# A nanobody against a MarR-type protein from Bacillaceae

A tyrosine on one helix is the landmark of this site, offering both an aromatic ring for packing and a hydroxyl for hydrogen bonding. It belongs to an HTH marR-type domain-containing protein from Bacillaceae, and shares a mostly helical surface with leucines, a phenylalanine and several glutamates. The binder was a 126-residue nanobody.

Target sequence: MNTFNNNILESFSEINRAIYKLEKLEADKHGITVVQLKTIYHINLNPNIGLSELAEKLRLTNSTVSGVVDRLVQNNFVERVIPHTDRRAISLLLSKKGEELLETIFSSDNTTITRLNGLLEIPEEEIQHLLRLHKLVLSKLKFQEEKI

Starting nanobody: EVQLQASGGGLVQAGGSLRLSCAASGRRFSRYGVAWFRQAPGKEREFVTAIAGYNDSTSYTDSVKGRFTISRDNAKNTVYLEMNSLKPEDTAVYYCATSRDPLIGFLRIPENMDYWGQGTQVTVSS

Predicted structure:
Amino acid sequence: MNTFNNNILESFSEINRAIYKLEKLEADKHGITVVQLKTIYHINLNPNIGLSELAEKLRLTNSTVSGVVDRLVQNNFVERVIPHTDRRAISLLLSKKGEELLETIFSSDNTTITRLNGLLEIPEEEIQHLLRLHKLVLSKLKFQEEKI
Amino acid sequence: EVQLQASGGGLVQAGGSLRLSCAASGRRFSRYGVAWFRQAPGKEREFVTAIAGYNDSTSYTDSVKGRFTISRDNAKNTVYLEMNSLKPEDTAVYYCATSRDPLIGFLRIPENMDYWGQGTQVTVSS
Repeated sequence: MNTFNNNILESFSEINRAIYKLEKLEADKHGITVVQLKTIYHINLNPNIGLSELAEKLRLTNSTVSGVVDRLVQNNFVERVIPHTDRRAISLLLSKKGEELLETIFSSDNTTITRLNGLLEIPEEEIQHLLRLHKLVLSKLKFQEEKI
Repeated sequence: EVQLQASGGGLVQAGGSLRLSCAASGRRFSRYGVAWFRQAPGKEREFVTAIAGYNDSTSYTDSVKGRFTISRDNAKNTVYLEMNSLKPEDTAVYYCATSRDPLIGFLRIPENMDYWGQGTQVTVSS
């Protein structure tokens, strides 16, 4: 439900709920939270990422991300490494279990992947039109907080 | 960060063949999806083909199916585009690009690409 009754905003809310539902379904299959799944995904894309950069990518505080990482380390999805040659930083890597999780998700024919691949059935012309309209909507919703 | 270099373009007669290469610098290239796009003069950039990261699934635009083949050599951090039975309509600047998104469907969309290589010109004469 949107704060403002507007068909455009309601449409985006429905899409966002559908996306979250897919993420939640996938995370639940593996006994983790959505934020844990996103964390594992970003560590895989950026091996040796530090906590501050990871927090920025997740748009979470360093404290929150540290707690998420602690639980992932405890559950053996993520490993902390302090490189001998780089004393300034803790680096994050996926464990074998973490790597196997992502390989299972992205290599499998599951509901989440099937639904996302269904977007391929949309004609390319329509996708380009949709993306253009999304940029227009975003331009109307942004305000200038960054420029001061 | 990834730097990409597309190469292998040139002038070829219709019906001929070319092989384009997309060589990457940087780590973990094999885990990224790679797509080829092309842009003819006065036209928008269009999707040609892609290869997904983790599972090497491939996708082709209809006009190149059966003529073009994408492949990956992880030892060389290079993706190849084999172009056979070339037509004058294939004339364009060809770009390779990578995306953090491993899903094959999203590699078809230029706005989803994170890094772009310099283009290589392919010209097919009649």

Every structure and every effect on binding described here was computed, and none was measured. Residues are numbered sequentially along each chain, without an antibody numbering scheme. Each variant was built on and compared with the working design, the best so far. At first this was the starting nanobody, which could not be placed reliably on the target.

## 1. Y32→R + P102→Q

With Y32→R in CDR1 and P102→Q in CDR3, the modelled interface was essentially unchanged. An aromatic ring became a positive side chain and a rigid proline became a flexible amide, yet the nanobody still had no dependable position. There were no contacts to interpret, and the starting sequence was retained.

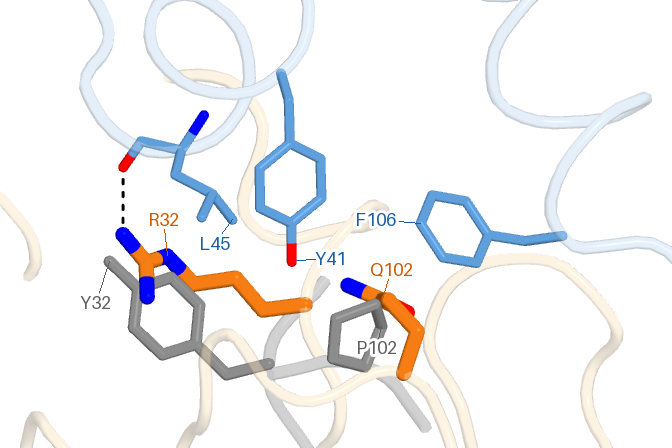
P102→Q and Y32→R are shown with target Y41, L45 and F106, with old side chains gray, new ones orange and target residues blue. Throughout, dashed lines are the polar contacts of just the one model drawn; the text follows the consensus of the predictions, so the two can differ.

## 2. Y32→E + D56→G

Y32→E in CDR1, paired with D56→G in CDR2, improved the modelled interface. The nanobody now took up a defined position, although neither new residue touched the target consistently. The contacts therefore do not explain the gain; glycine may have let CDR2 bend differently, but that is conjecture. Both substitutions entered the working design.

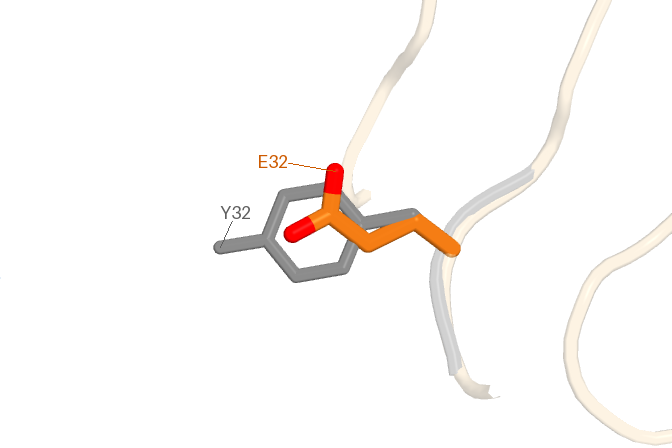
Y32→E is shown with the old binder laid onto the new pose and no target residue near enough to draw.

## 3. R31→F + N55→H + G105→K

The modelled interface deteriorated sharply with R31→F, N55→H and G105→K, one substitution in each CDR. Previously, binder R31 had formed salt bridges with target E99 and E103, N55 had rested against target S107, and G105 had grazed target L120. The variant could no longer be placed reliably. Phenylalanine cannot pair with glutamates, histidine is bulkier than asparagine, and lysine puts charge beside a leucine, so any of them may have contributed. All were discarded.

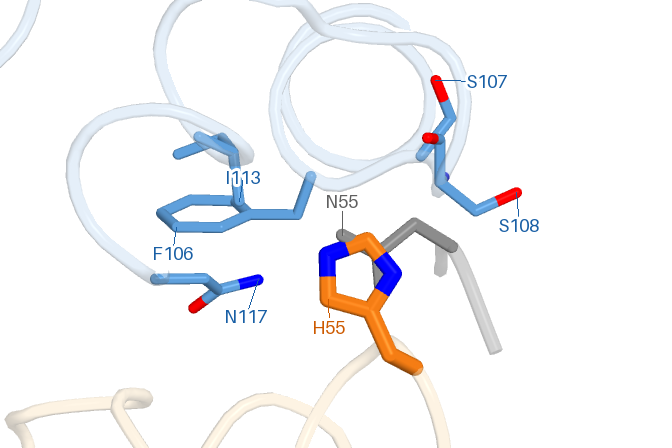
N55→H is shown with target F106, S107, S108, I113 and N117.

## 4. P102→I + R108→Y

Two CDR3 substitutions, P102→I and R108→Y, made the modelled interface much worse. Binder P102 had packed against the rings of target Y41 and F106, while R108 had made a salt bridge with target E124. No trustworthy pose remained. Isoleucine is hydrophobic but lacks proline's hold on the backbone, and tyrosine gives up the positive charge. Their effects could not be separated, and neither was kept.

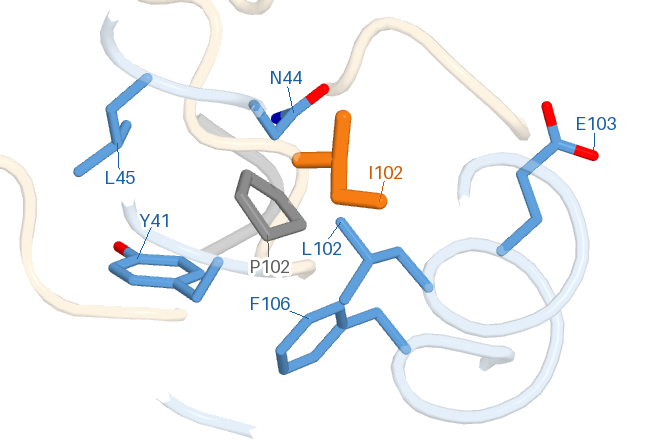
P102→I is shown with target Y41, N44, L45, L102, E103 and F106.

## 5. R31→D + R100→I + F106→W

Combining R31→D in CDR1 with R100→I and F106→W in CDR3 caused a large deterioration in the modelled interface. Binder R100 had hydrogen-bonded through its backbone to target N44 and lain against P47, in a target loop. The binder's own F106 had only brushed target Y41. With the pose now uncertain, one plausible cause was aspartate at position 31 repelling target E99 and E103, the arginine's former partners. The working design stayed as it was.

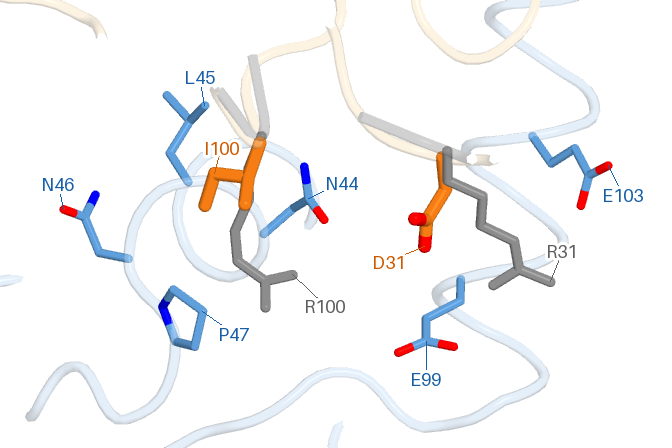
R100→I and R31→D are shown with target N44, L45, N46, P47, E99 and E103, the variant laid onto the earlier design's pose.

## 6. N55→D + P102→G

N55→D in CDR2 and P102→G in CDR3 left the modelled interface far poorer. Binder N55 had packed on target S107 and P102 on target Y41 and F106, but the variant had no settled position. Aspartate brought negative charge toward an already acidic surface, while glycine removed a packing ring and loosened the loop. Either could have been costly, and the pair was dropped.

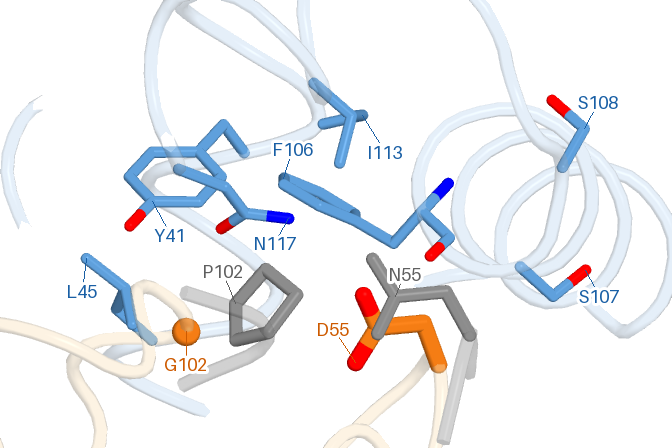
N55→D and P102→G are shown with target Y41, L45, F106, S107, S108, I113 and N117.

## 7. P102→V + G105→A + F106→K

With P102→V, G105→A and F106→K, all in CDR3, the modelled interface improved greatly. Binder V102 kept the packing on target Y41 and F106, and K106 skimmed Y41 as the phenylalanine had. A105 now packed properly against target L120, its methyl group supplying nonpolar surface that glycine lacked.

Elsewhere, binder R28 gained a salt bridge with target E99, Y54 met target S107, and S57 hydrogen-bonded to target N117. The gain belonged to the three substitutions as a set, and all were carried forward.

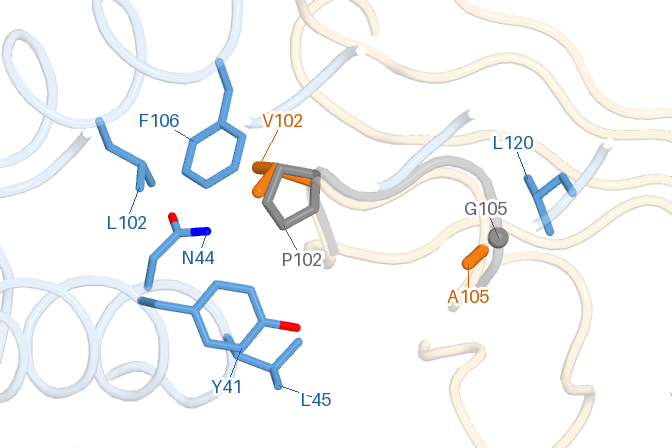
P102→V and G105→A are shown with target Y41, N44, L45, L102, F106 and L120.

## 8. R31→Y + N55→G

A steep deterioration of the modelled interface followed R31→Y in CDR1 and N55→G in CDR2. Binder Y31 merely packed on target E99, where arginine had made a salt bridge. G55 traded packing on target S107 for a backbone hydrogen bond to target E103.

Binder Y54 shifted from S107 toward target N44 and E99, and the R28–E99 and S57–N117 links disappeared. The new contacts apparently could not make up for the lost charge pairing and rearranged CDR2. The variant was set aside.

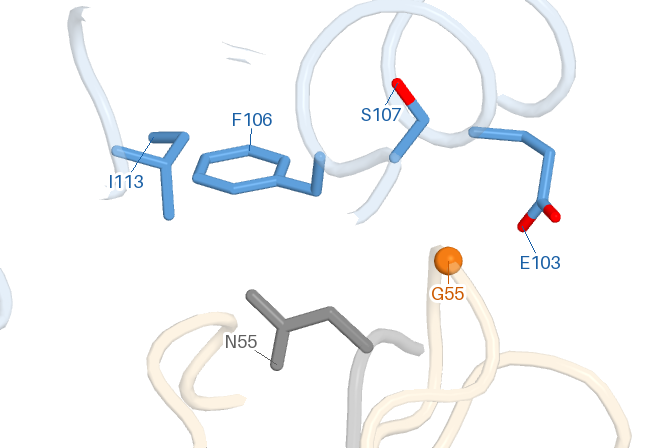
N55→G is shown with target E103, F106, S107 and I113.

## 9. Y54→H + A105→V

Y54→H in CDR2 together with A105→V in CDR3 worsened the modelled interface markedly. Binder Y54 had spanned target E103, F106 and S107, whereas the smaller, more polar histidine reached only E103. The hydrogen bond from binder S57 to target N117 also went. V105 still packed on target L120, which made the histidine the likelier cause, although valine's branching could also have disturbed the loop. Neither was adopted.

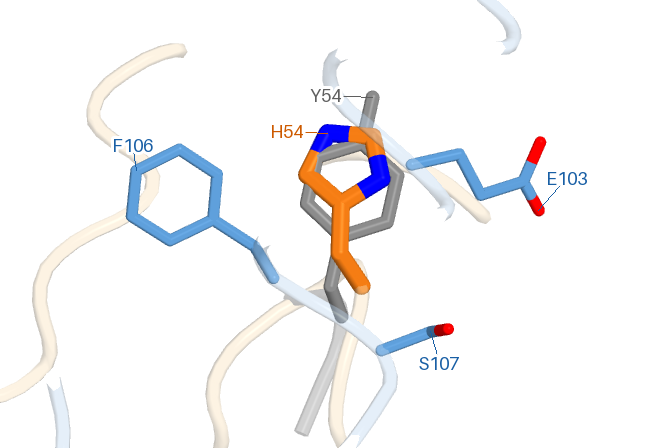
Y54→H is shown with target E103, F106 and S107.

## 10. V102→P

V102→P alone, restoring the original CDR3 residue, improved the modelled interface. Proline packed on target Y41 and F106 just as valine had. Some contacts were even lost: binder R31 with target E99, S57 with N117, and R100 with L45.

The contacts thus offer no explanation, though proline may have held the loop in a better shape. The result suggested that variant 7 owed its gain to position 105, position 106 or both. Proline rejoined the working design.

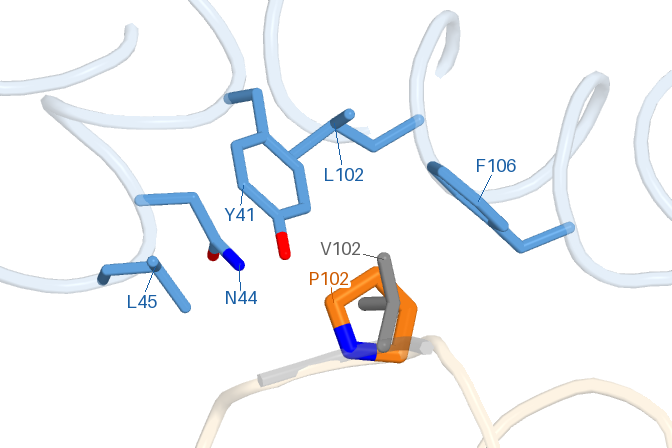
V102→P is shown with target Y41, N44, L45, L102 and F106.

## 11. N55→S + L107→N

The modelled interface deteriorated when N55→S in CDR2 was joined by L107→N in CDR3. Binder N55 had hydrogen-bonded to the backbone of target F106 and packed on S107; the shorter serine made only a backbone-to-backbone bond with F106. Binder position 107 had no lasting target contact in either form.

Binder R31 regained target E99 and R100 regained L45, but R100 lost a hydrogen bond to the backbone of target N44. Serine's shorter reach may have mattered, as may an indirect effect on CDR3. Both substitutions were dropped.

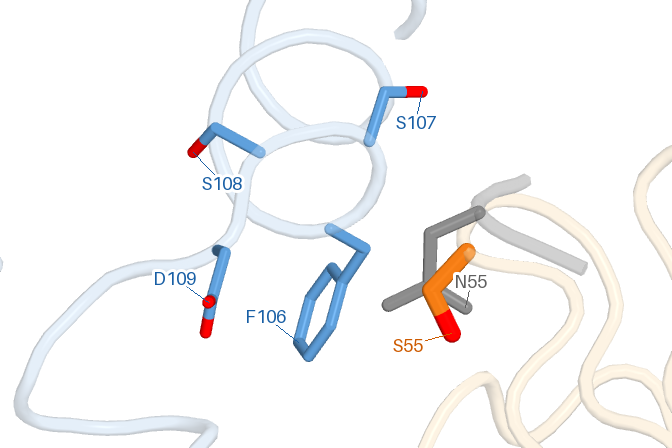
N55→S is shown with target F106, S107, S108 and D109.

## 12. S59→D + D101→Y

S59→D in CDR2 plus D101→Y in CDR3 degraded the modelled interface severely. Binder S59 had made only glancing contact with target L120, but D101 had hydrogen-bonded to target Y41 and packed on Y41 and L45. The variant lacked a reliable pose. A bulky ring may not have fitted the aspartate's place, and a new charge near L120 may also have hurt. The working design was unchanged.

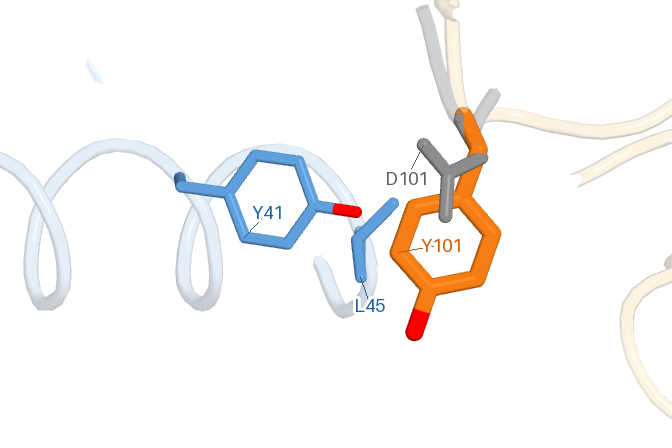
D101→Y is shown with target Y41 and L45, the variant laid onto the earlier design's pose.

## 13. Y54→F + N55→S

The neighbouring CDR2 substitutions Y54→F and N55→S gave a poorer modelled interface. Without the hydroxyl, binder F54 still packed on target E103 and F106 but no longer on S107. S55 again made only a backbone bond with target F106, so both positions had let go of S107. This echoed variant 11, although the serine was never tested alone. The pair was not kept.

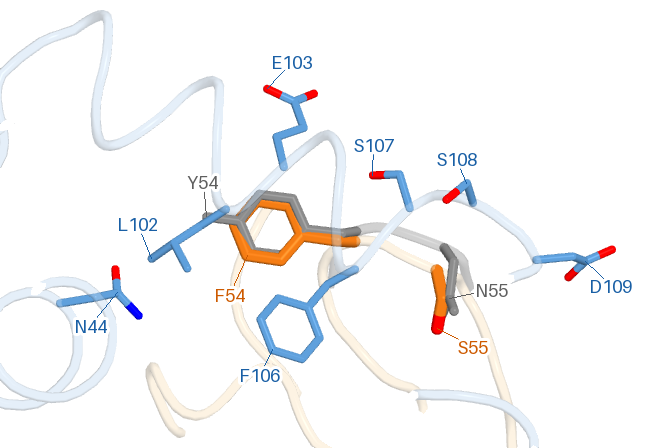
Y54→F and N55→S are shown with target N44, L102, E103, F106, S107, S108 and D109.

## 14. S57→K + A105→L

S57→K in CDR2 and A105→L in CDR3 brought an improvement in the modelled interface. Binder K57 lightly touched target N117, where serine no longer had a steady contact. L105 kept the packing on target L120 and extended it to L116. Covering more of this hydrophobic patch was a plausible reason for the gain, though lysine's charge may also have suited the acidic target. Both joined the working design.

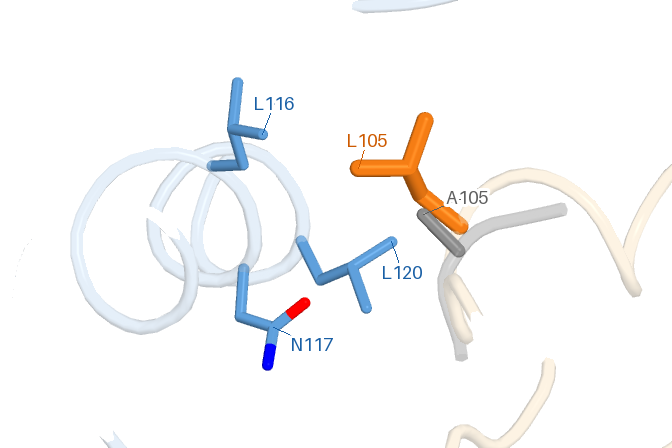
A105→L is shown with target L116, N117 and L120.

## 15. D101→M

On its own, D101→M in CDR3 made the modelled interface deteriorate. Methionine still packed on target L45 but lost both the hydrogen bond and the packing with target Y41. Binder L103 moved from Y41 to target I113, and the R28–E99 salt bridge and R100's backbone bond to N44 vanished. The aspartate's hold on Y41 thus appeared to keep the surrounding loop in position, and D101 was retained.

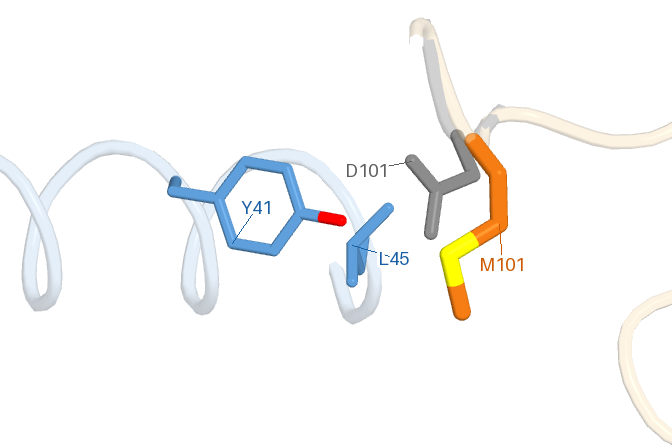
D101→M is shown with target Y41 and L45.

## What this target wants from a binder

Variant 14 was the best overall, with a confidently predicted interface far better than the start. It carried Y32→E, D56→G, S57→K, G105→L and F106→K.

Final nanobody: EVQLQASGGGLVQAGGSLRLSCAASGRRFSREGVAWFRQAPGKEREFVTAIAGYNGKTSYTDSVKGRFTISRDNAKNTVYLEMNSLKPEDTAVYYCATSRDPLILKLRIPENMDYWGQGTQVTVSS

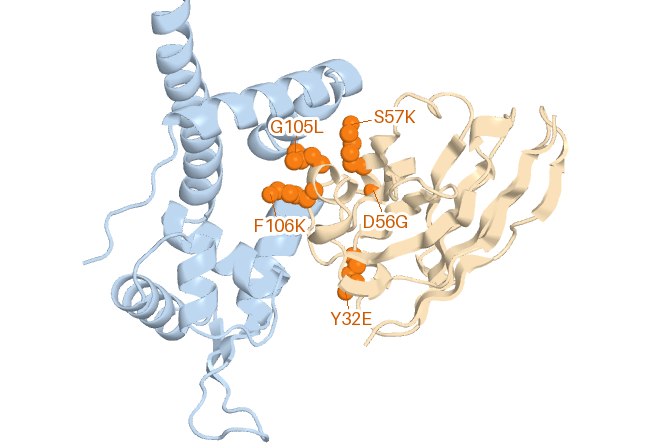
The final complex is shown with the target pale blue, the binder pale orange and side chains that differ from the start as orange spheres.

The predictions favor a CDR3 built around target Y41. Binder D101 hydrogen-bonds to it, P102 and L103 pack against it and target F106, and R100 lies along target N44, L45 and P47. Aspartate at 101 and proline at 102 have the firmest support, each having beaten an alternative in a single substitution. Further along, binder I104 and L105 provide nonpolar cover for target L120, with L105 also reaching L116.

Around this core, the predictions favor arginines facing glutamates: binder R28 with target E99, R31 with E99 and E103, and R108 with E124, which framework residues T61 and D62 also hydrogen-bond. In CDR2, they favor tyrosine at 54 against target E103 and F106, and asparagine at 55 against S107.

The changes to avoid, on these predictions, are giving up the hydrogen bond to Y41, removing the proline, replacing the interface arginines, and shrinking positions 54 or 55. Placing charge against L120 also looked unfavorable. Apart from those at positions 101 and 102, these cautions rest on combined substitutions and are less certain.